# Reshaping a minibinder against an ACT domain-containing protein

The surface this binder covers on its target, an ACT domain-containing protein, runs from a helix and the loop before it, across the exposed edge of a β-strand, to a short stretch of strand from much later in the chain. The binder, a 64-residue miniprotein, meets it with its N-terminal tail, its first helix, its first strand and the loop between them.

Target sequence: MRQFEVVIENRIGALADVCEVLARAKVNIKAISTELRDGIGIIKVITDDEDVTRKALGNAQLDFSEYEIIPVRLMDRPGELARLARSLANLGIDIESVFMTNRDAGTAEIAFKVSNLNEARKLLK

Starting binder sequence: SKQFSAEEVLEAYRRGREVLGPDEEVLQTLVYRSDGSAVLLVRSKDKAAKAFLFLDGSIKVERV

Predicted complex (target, then binder):
Amino acid sequence: MRQFEVVIENRIGALADVCEVLARAKVNIKAISTELRDGIGIIKVITDDEDVTRKALGNAQLDFSEYEIIPVRLMDRPGELARLARSLANLGIDIESVFMTNRDAGTAEIAFKVSNLNEARKLLK
Amino acid sequence: SKQFSAEEVLEAYRRGREVLGPDEEVLQTLVYRSDGSAVLLVRSKDKAAKAFLFLDGSIKVERV
Repeated sequence: MRQFEVVIENRIGALADVCEVLARAKVNIKAISTELRDGIGIIKVITDDEDVTRKALGNAQLDFSEYEIIPVRLMDRPGELARLARSLANLGIDIESVFMTNRDAGTAEIAFKVSNLNEARKLLK
Repeated sequence: SKQFSAEEVLEAYRRGREVLGPDEEVLQTLVYRSDGSAVLLVRSKDKAAKAFLFLDGSIKVERV
């Protein structure tokens, strides 16, 4: 699973332009969130088709990076995410981002961007 | 579980933008509800809207 990070101008329509690229590519959105830092927008997005997403962003000449992330299925109960985050921290693994990528009755899929992927996999299985 | 197309998310974003007004910086975040439906939270400086993405593909928008 990969997380795409698209750098955009802080202007009217820039966010919509990126969403239009993804819509034309006919991908599904698992997670999307935006950040704004000093006139620069960053869109963080996870889709269901990483190869198509990469090609679509590249063909649109967007400035983007991509990162491997770890999906984990958790029980949809209070404290489940917090316990897992604590376990990662106790191993000295930084959590750089966390997104819910779906939610069913009773469970949720959570995707982690982490500082040490190999060590995190040993814990997250 | 329901997957939301980028087209559905784009429509939710546009509907949320309409209720916030023109010419503003807009942030968005997709949040899942317990039934697997989603809410696109659309936010500008001091305004927010919720665009609900229902499991049947319909969209409803509320100003916050």

All structures and binding effects described here come from computation, and none has been measured in a laboratory. Every substitution is in the binder. Each mutant is built from the baseline, meaning the best design so far, and compared with it.

## The first strand and its neighboring loops

The first mutant is p.Leu27Ser, replacing a strand leucine that rests against target Thr34 and Leu36. Predicted binding is improved, and this mutant becomes the baseline. Serine keeps only the Leu36 contact, while binder Glu25 shifts from target Asn10 to Arg11. A smaller side chain may let the neighboring loop settle, though the contacts offer no clear explanation.

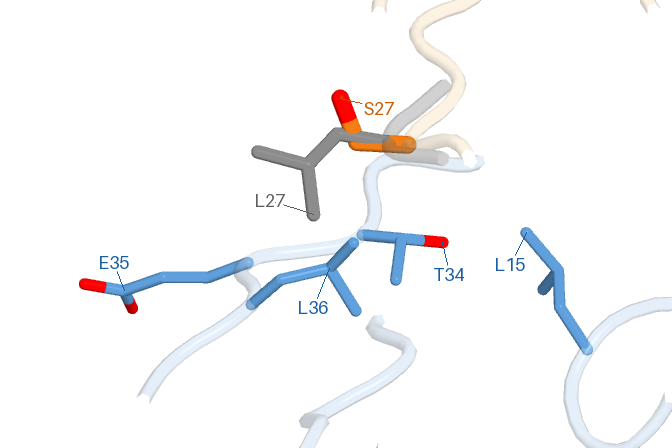
The p.Leu27Ser site beside target Thr34 and Leu36, with the old side chain in gray, the new one in orange and target residues in blue. These views use one predicted model apiece and draw its polar contacts as dashes; the text counts only contacts that most of the models share.

Next door, p.Val26Pro changes a loop valine that only grazes target Leu15 and Leu36. The mutant scores below the baseline and is dropped. Proline grazes the same residues, so any cost may lie in how its ring constrains the backbone just before the strand.

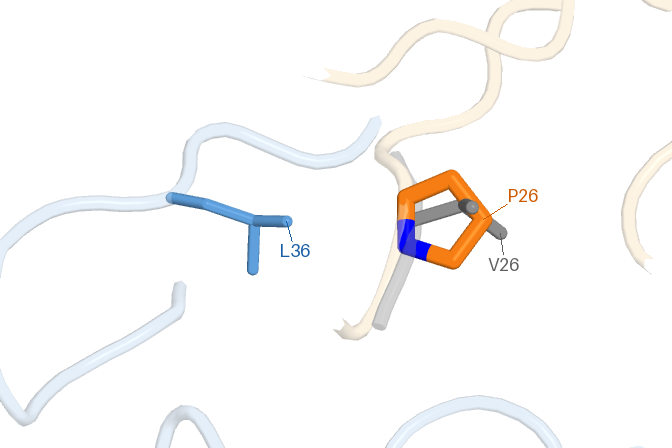
The p.Val26Pro substitution near target Leu36.

Three positions change in p.Ser1Lys/p.Glu25Asp/p.Thr29Asn. Binder Ser1 brushes target Asn102 and Asp104, and binder Thr29 hydrogen-bonds to target Ser33. Binder Glu25 lies against target Arg11, Ile12 and Leu36 and bonds to the Gly13 backbone.

The predicted effect is negative. Asparagine preserves the Ser33 bond, but the shorter aspartate merely skims target Asn10, and the lysine touches target Asn102 while approaching the like-charged Arg73. Lost reach and charge repulsion are both plausible causes.

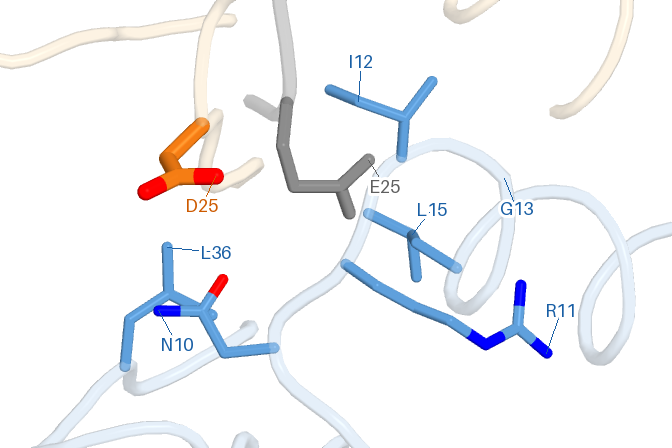
The p.Glu25Asp substitution with target Asn10, Arg11, Ile12, Gly13 and Leu36.

In p.Gln28Pro, the outgoing glutamine leans on target Leu15 and pairs its backbone with target Thr34. This mutant is expected to be a weaker binder. Proline still touches Leu15, but the backbone bond disappears, as does the contact between binder Ser27 and target Leu36. Having no amide hydrogen to donate, proline probably interrupts the strand pairing.

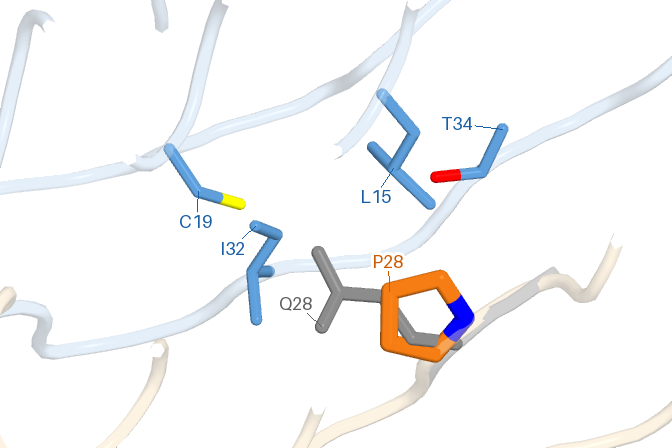
The p.Gln28Pro substitution facing target Leu15, Ile32 and Thr34.

Further along the strand is p.Tyr32Met. The tyrosine lies across target Met100 through Arg103 and hydrogen-bonds to the backbones of target Lys30 and Thr101, while its own backbone bonds to Arg103. Predicted binding is reduced. Methionine retains much of the packing and the Arg103 bond, but loses Met100 and the bonds to Lys30 and Thr101. A new bond from binder Ser1 to target Asn102 apparently cannot make up for the missing ring and hydroxyl.

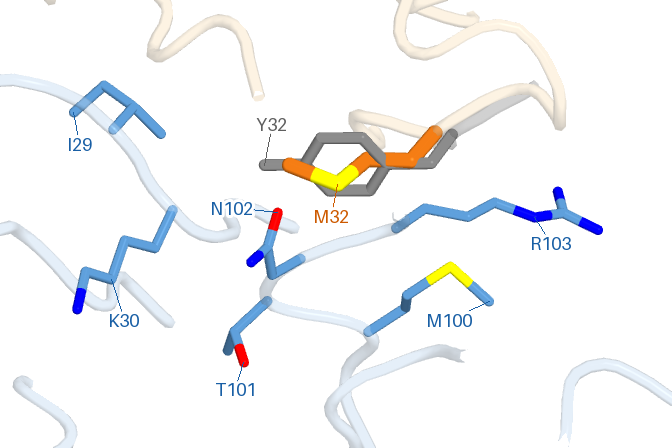
The p.Tyr32Met substitution among target Lys30 and Met100 through Arg103.

## The tail and the start of the helix

The p.Phe4Gln mutant alters a residue whose interface contact is a backbone hydrogen bond with target Ile29. It scores far below the baseline. Glutamine makes the same bond, so target contacts do not account for the drop. A hydrophobic side chain here may help hold the binder's own tail in place.

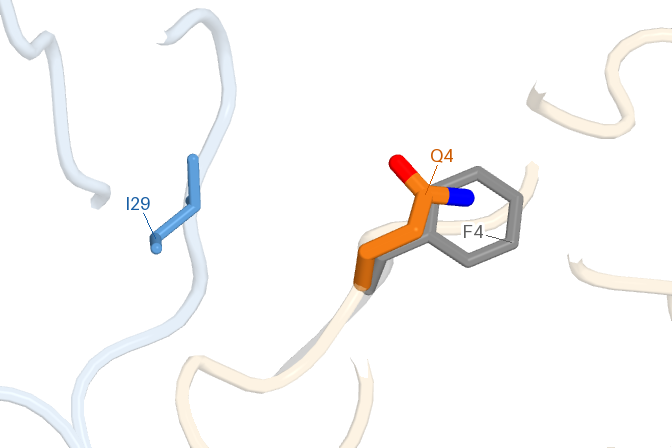
The p.Phe4Gln substitution beside target Ile29.

Tested alone, p.Ser1Lys replaces the serine that lightly touches target Asn102 and Asp104. It is expected to reduce affinity sharply. Lysine packs against both residues, while binder Glu25 loses target Arg11. These small shifts leave the size of the penalty unexplained, especially as the earlier triple mutant containing this lysine loses less.

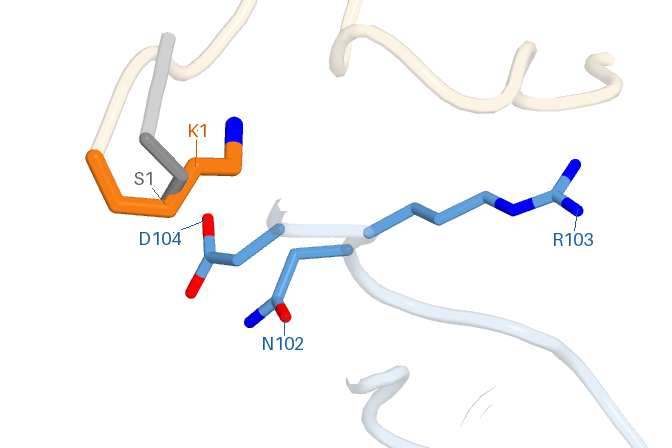
The p.Ser1Lys substitution near target Asn102, Arg103 and Asp104.

In p.Ser5Thr/p.Ala6Asp/p.Glu25Ile, the original Ser5 skims target Val27 through Ile29. Binder Ala6 nestles against target Leu22, Ala23 and Ile29 and forms a backbone bond with Val27. Binder Glu25 touches target Arg11, Ile12, Gly13 and Leu36.

The predicted effect is strongly negative, and the modelled placement is too uncertain to read new contacts from. Forcing a charged aspartate into alanine's nonpolar niche is a likely problem, but the other substitutions may contribute.

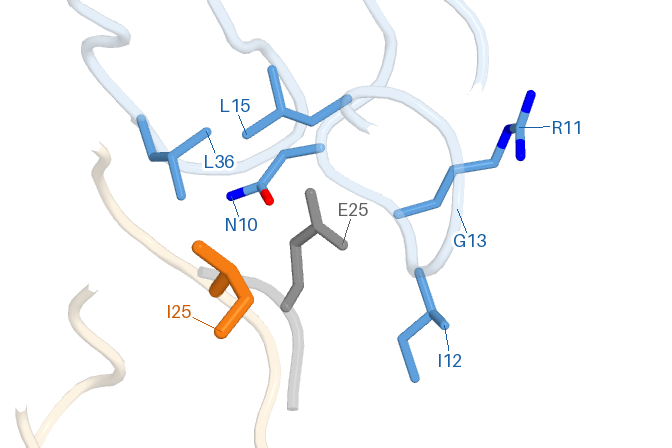
The p.Glu25Ile substitution, with the mutant overlaid on the baseline's pose, near target Arg11, Ile12, Gly13 and Leu36.

With p.Ala6Ser, the alanine against target Leu22, Ala23 and Ile29 gains just a hydroxyl. The mutant is expected to be a much weaker binder. Serine keeps the packing and even adds hydrogen bonds to the backbones of target Leu22 and Val27, although binder Glu25 loses target Arg11. Burying a polar group in this snug site probably costs more than the new bonds repay.

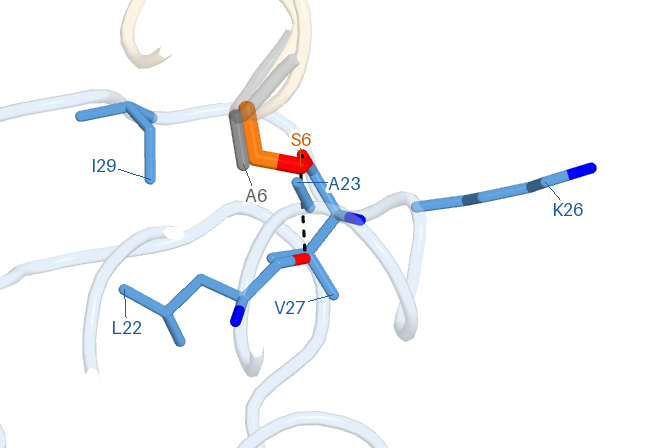
The p.Ala6Ser substitution surrounded by target Leu22, Ala23, Val27 and Ile29.

## Along the strand pairing and its flanks

The p.Tyr32Asp mutant revisits the tyrosine that spans target Lys30 and Met100 through Arg103. Predicted binding is reduced. Aspartate touches only Arg103, and binder Gln3 trades its bond to target Asn28 for contact with Lys30. As with methionine, the likely shortfall is the tyrosine's broad coverage and hydrogen bonding, which a negative charge near arginine does not replace.

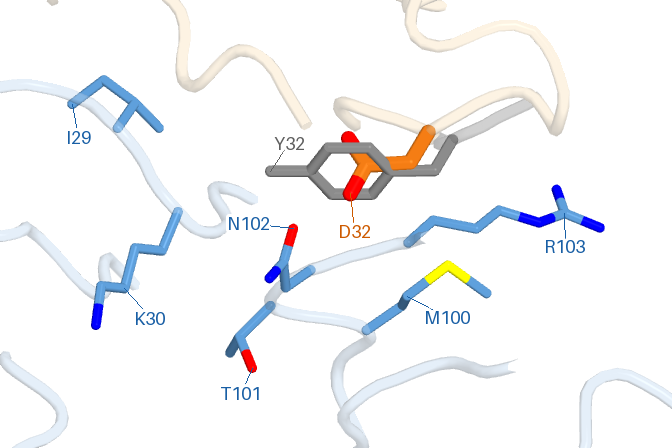
The p.Tyr32Asp substitution with target Lys30 and Met100 through Arg103.

In p.Gln28Met, the glutamine that touches target Leu15 and pairs with Thr34 gives way to a nonpolar side chain of similar length. This is expected to enhance affinity, and the mutant becomes the baseline. Methionine keeps Leu15, reaches target Ile32 and adds backbone hydrogen bonding to Thr34. It likely suits these hydrophobic neighbors better than an amide does, and unlike proline it preserves the pairing.

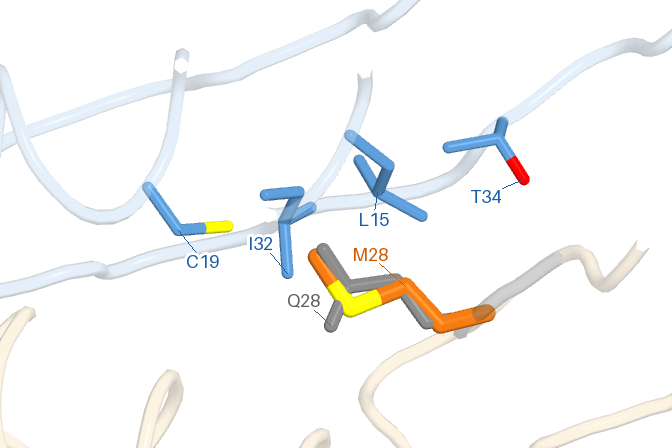
The p.Gln28Met substitution facing target Leu15, Cys19, Ile32 and Thr34.

On the helix, p.Arg17His replaces an arginine in glancing contact with target Ile12. Predicted binding is essentially unchanged, so arginine stays. Histidine touches Ile12 just as lightly, suggesting that neither contributes much.

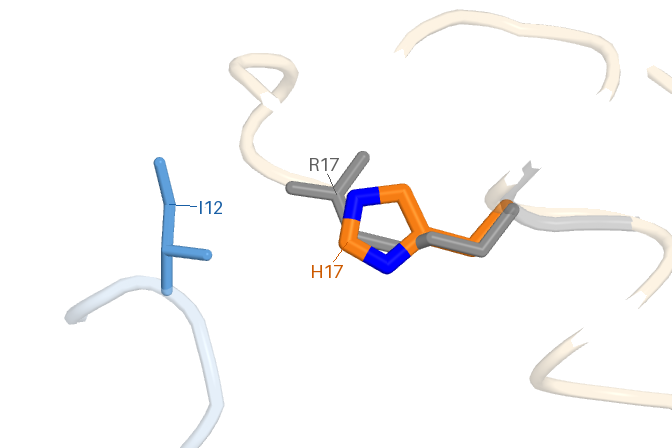
The p.Arg17His substitution near target Ile12.

The p.Phe4Met/p.Thr29Ser/p.Ala48Ser mutant combines distant sites. Binder Phe4 makes its backbone bond with target Ile29, binder Thr29 bonds to target Ser33, and binder Ala48 has no lasting contact with the target.

It scores above the baseline, and all three substitutions are carried forward. Met4 keeps the backbone bond, Ser29 touches target Ser33 without a hydrogen bond, and Ser48 stays clear of the interface. The tail rearranges: binder Ser1 bonds to the backbone of target Arg103, and binder Gln3 leaves target Asn28 to touch Lys30 and bond to the Thr101 backbone. That new seating may explain the gain, but no single substitution can be credited.

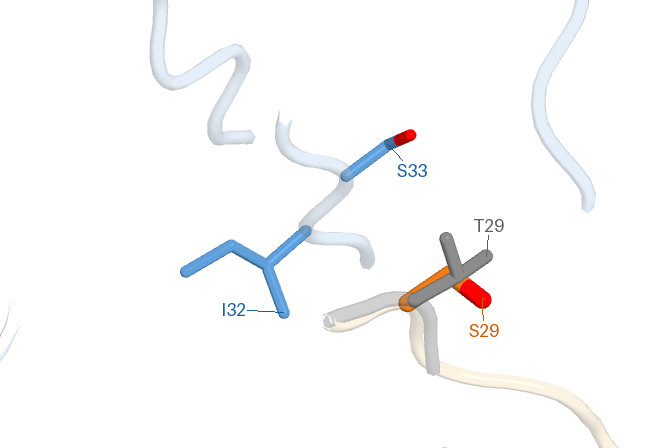
The p.Thr29Ser substitution opposite target Ile32 and Ser33.

In the loop, p.Glu24Asp shortens a side chain that only brushes target Ile12. The predicted effect is neutral, and glutamate is retained. Aspartate keeps both the charge and the faint contact, so the target probably sees little difference.

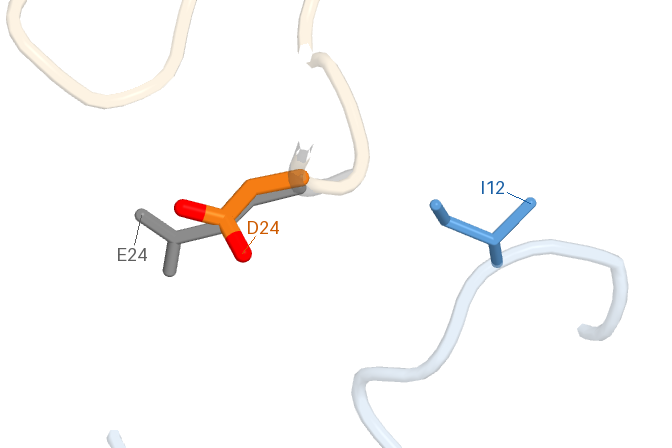
The p.Glu24Asp substitution near target Ile12.

At the strand's far end, p.Arg33Leu replaces an arginine that skims target Arg103. The mutant scores level with the baseline and is not adopted. Leucine skims the same residue, so the two positive charges probably interact too little for removing one to matter.

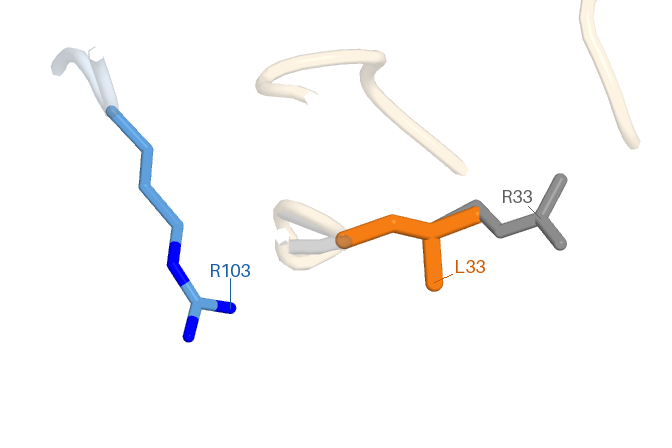
The p.Arg33Leu substitution near target Arg103.

## Across the helix and strand

In p.Leu10Tyr/p.Val26Thr/p.Tyr32Lys, the original Leu10 rests on target Ala16, Cys19 and Glu20, and binder Val26 grazes target Leu15, Thr34 and Leu36. Binder Tyr32 covers target Met100, Thr101 and Arg103 and bonds to the Lys30 and Thr101 backbones.

Predicted binding is greatly reduced. Tyr10 extends to target Ala23, Thr26 grazes only target Leu15, and Lys32 loses the Thr101 bond. The salt bridge from binder Arg14 to target Glu20 also breaks. The bulkier Tyr10 may displace the helix, and losing Tyr32 is unfavorable in other mutants, but these effects cannot be separated.

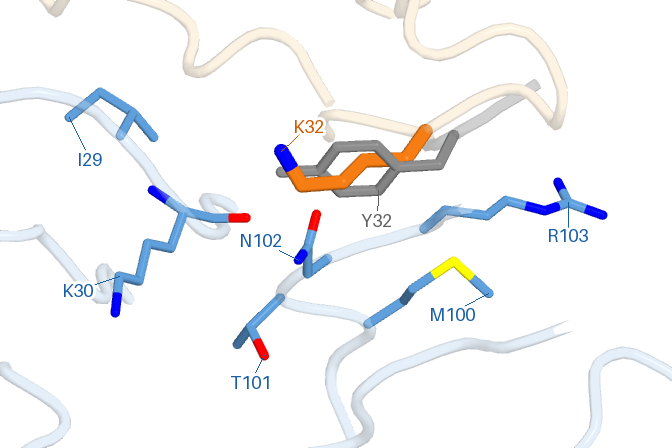
The p.Tyr32Lys substitution among target Lys30 and Met100 through Arg103.

Next comes p.Met4Phe/p.Arg15Gln/p.Val26Pro. Binder Met4 pairs with target Ile29, binder Arg15 has no stable target contact, and binder Val26 lightly touches target Leu15, Thr34 and Leu36.

No appreciable change in affinity is predicted, and the baseline stands. The three positions interact much as before. The tail loses its recently gained contacts, while binder Glu25 picks up target Ile12 and the Gly13 backbone, so losses and gains may cancel. Pro26, unfavorable alone earlier, is tolerated in this combination.

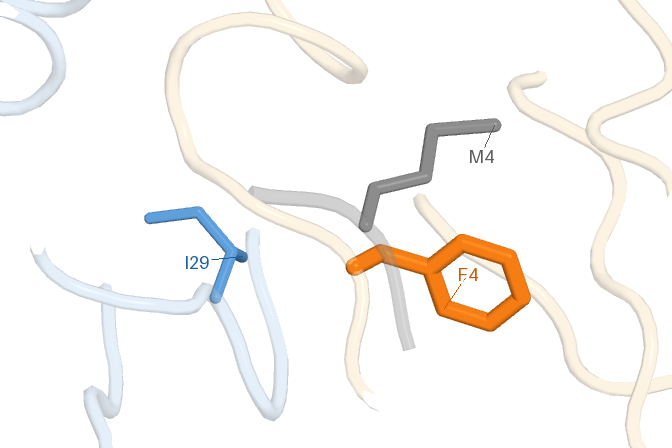
The p.Met4Phe substitution beside target Ile29.

The p.Arg14Asn mutant replaces the helix arginine that forms a salt bridge with target Glu20. Predicted binding is about the same, and arginine remains. Asparagine gives up the bridge and only grazes target Ala16, while binder Met28 gains contact with target Thr34. The bridge may be worth little because water competes for surface charges.

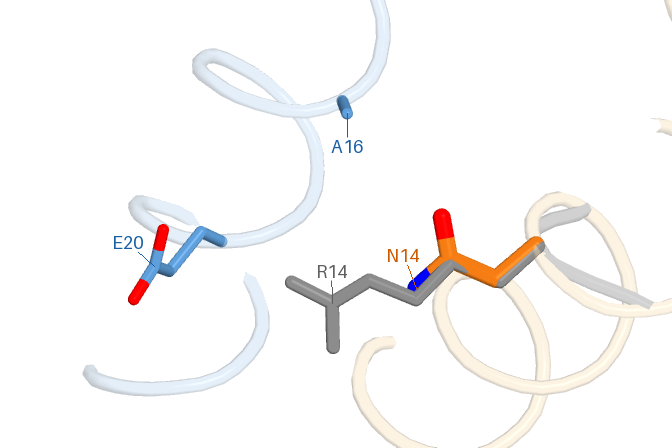
The p.Arg14Asn substitution near target Ala16 and Glu20.

In p.Arg17Glu/p.Ser27Ala/p.Leu30Phe, the outgoing Arg17 now rests on target Ile12, and binder Ser27 brushes target Thr34 and Leu36. Binder Leu30 touches target Ile29 and pairs its backbone with Ile32.

This mutant scores far below the baseline. Glu17 loses touch with the target, Ala27 behaves much like serine, and Phe30 spreads over target Ile29 through Ile32 while keeping the backbone bond. Binder Ser1 loses its bond to the target Arg103 backbone, and binder Glu25 moves from target Leu15 to Asn10. Crowding by the ring or the charge reversal could be responsible, but neither is tested alone.

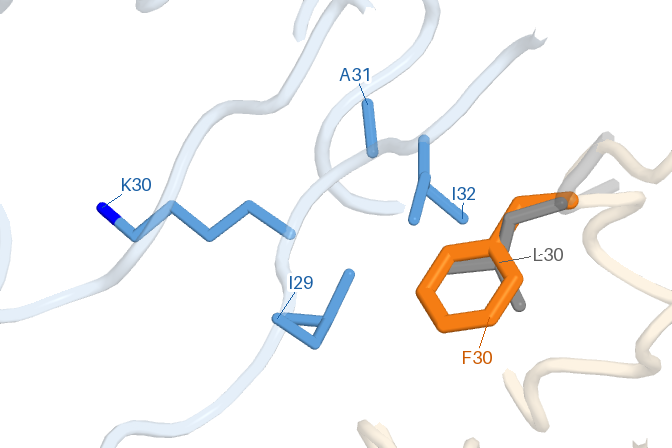
The p.Leu30Phe substitution against target Ile29, Lys30, Ala31 and Ile32.

## The resulting interface

The best design overall carries p.Phe4Met/p.Leu27Ser/p.Gln28Met/p.Thr29Ser/p.Ala48Ser. It scores far above the starting binder, and its interface is predicted with confidence.

Final binder sequence: SKQMSAEEVLEAYRRGREVLGPDEEVSMSLVYRSDGSAVLLVRSKDKSAKAFLFLDGSIKVERV

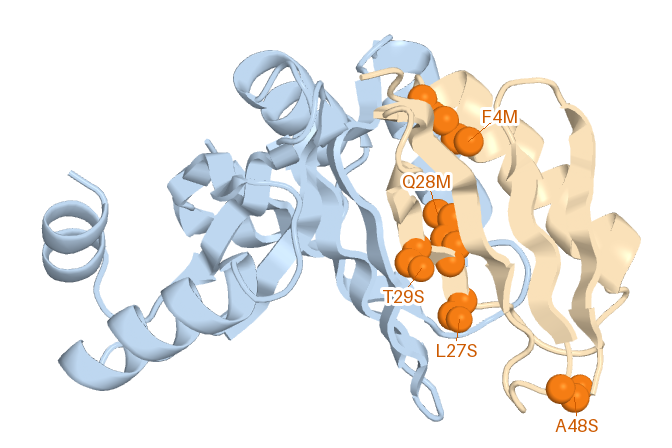
The whole final complex, with the target in pale blue, the binder in pale orange and side chains that differ from the start as orange spheres.

## What this target asks of a binder

The predictions favor unbroken backbone pairing, from binder positions 4, 6, 28 and 30 to target Val27, Ile29, Ile32 and Thr34. On that framework, they favor a small, nonpolar alanine at binder position 6 against target Leu22 and Ala23, and a flexible, hydrophobic methionine at 28 against target Leu15 and Ile32. At 32 they favor tyrosine, which covers the target surface from Met100 to Arg103 while bonding to exposed backbone.

Binder position 4 does well with methionine or phenylalanine, and serine is preferred to leucine at 27. The leucines at 10 and 30 are sensible to retain, although their aromatic replacements are tested only in combinations. Binder positions 14, 17, 24 and 33 each tolerate the single substitution tried.

The predictions argue against polar side chains at binder positions 4 and 6, proline at 28, lysine at 1 and giving up the tyrosine at 32. Extra contacts alone are a poor guide on this surface, where the modelled fit seems to depend more on each side chain matching the size and polarity of its site.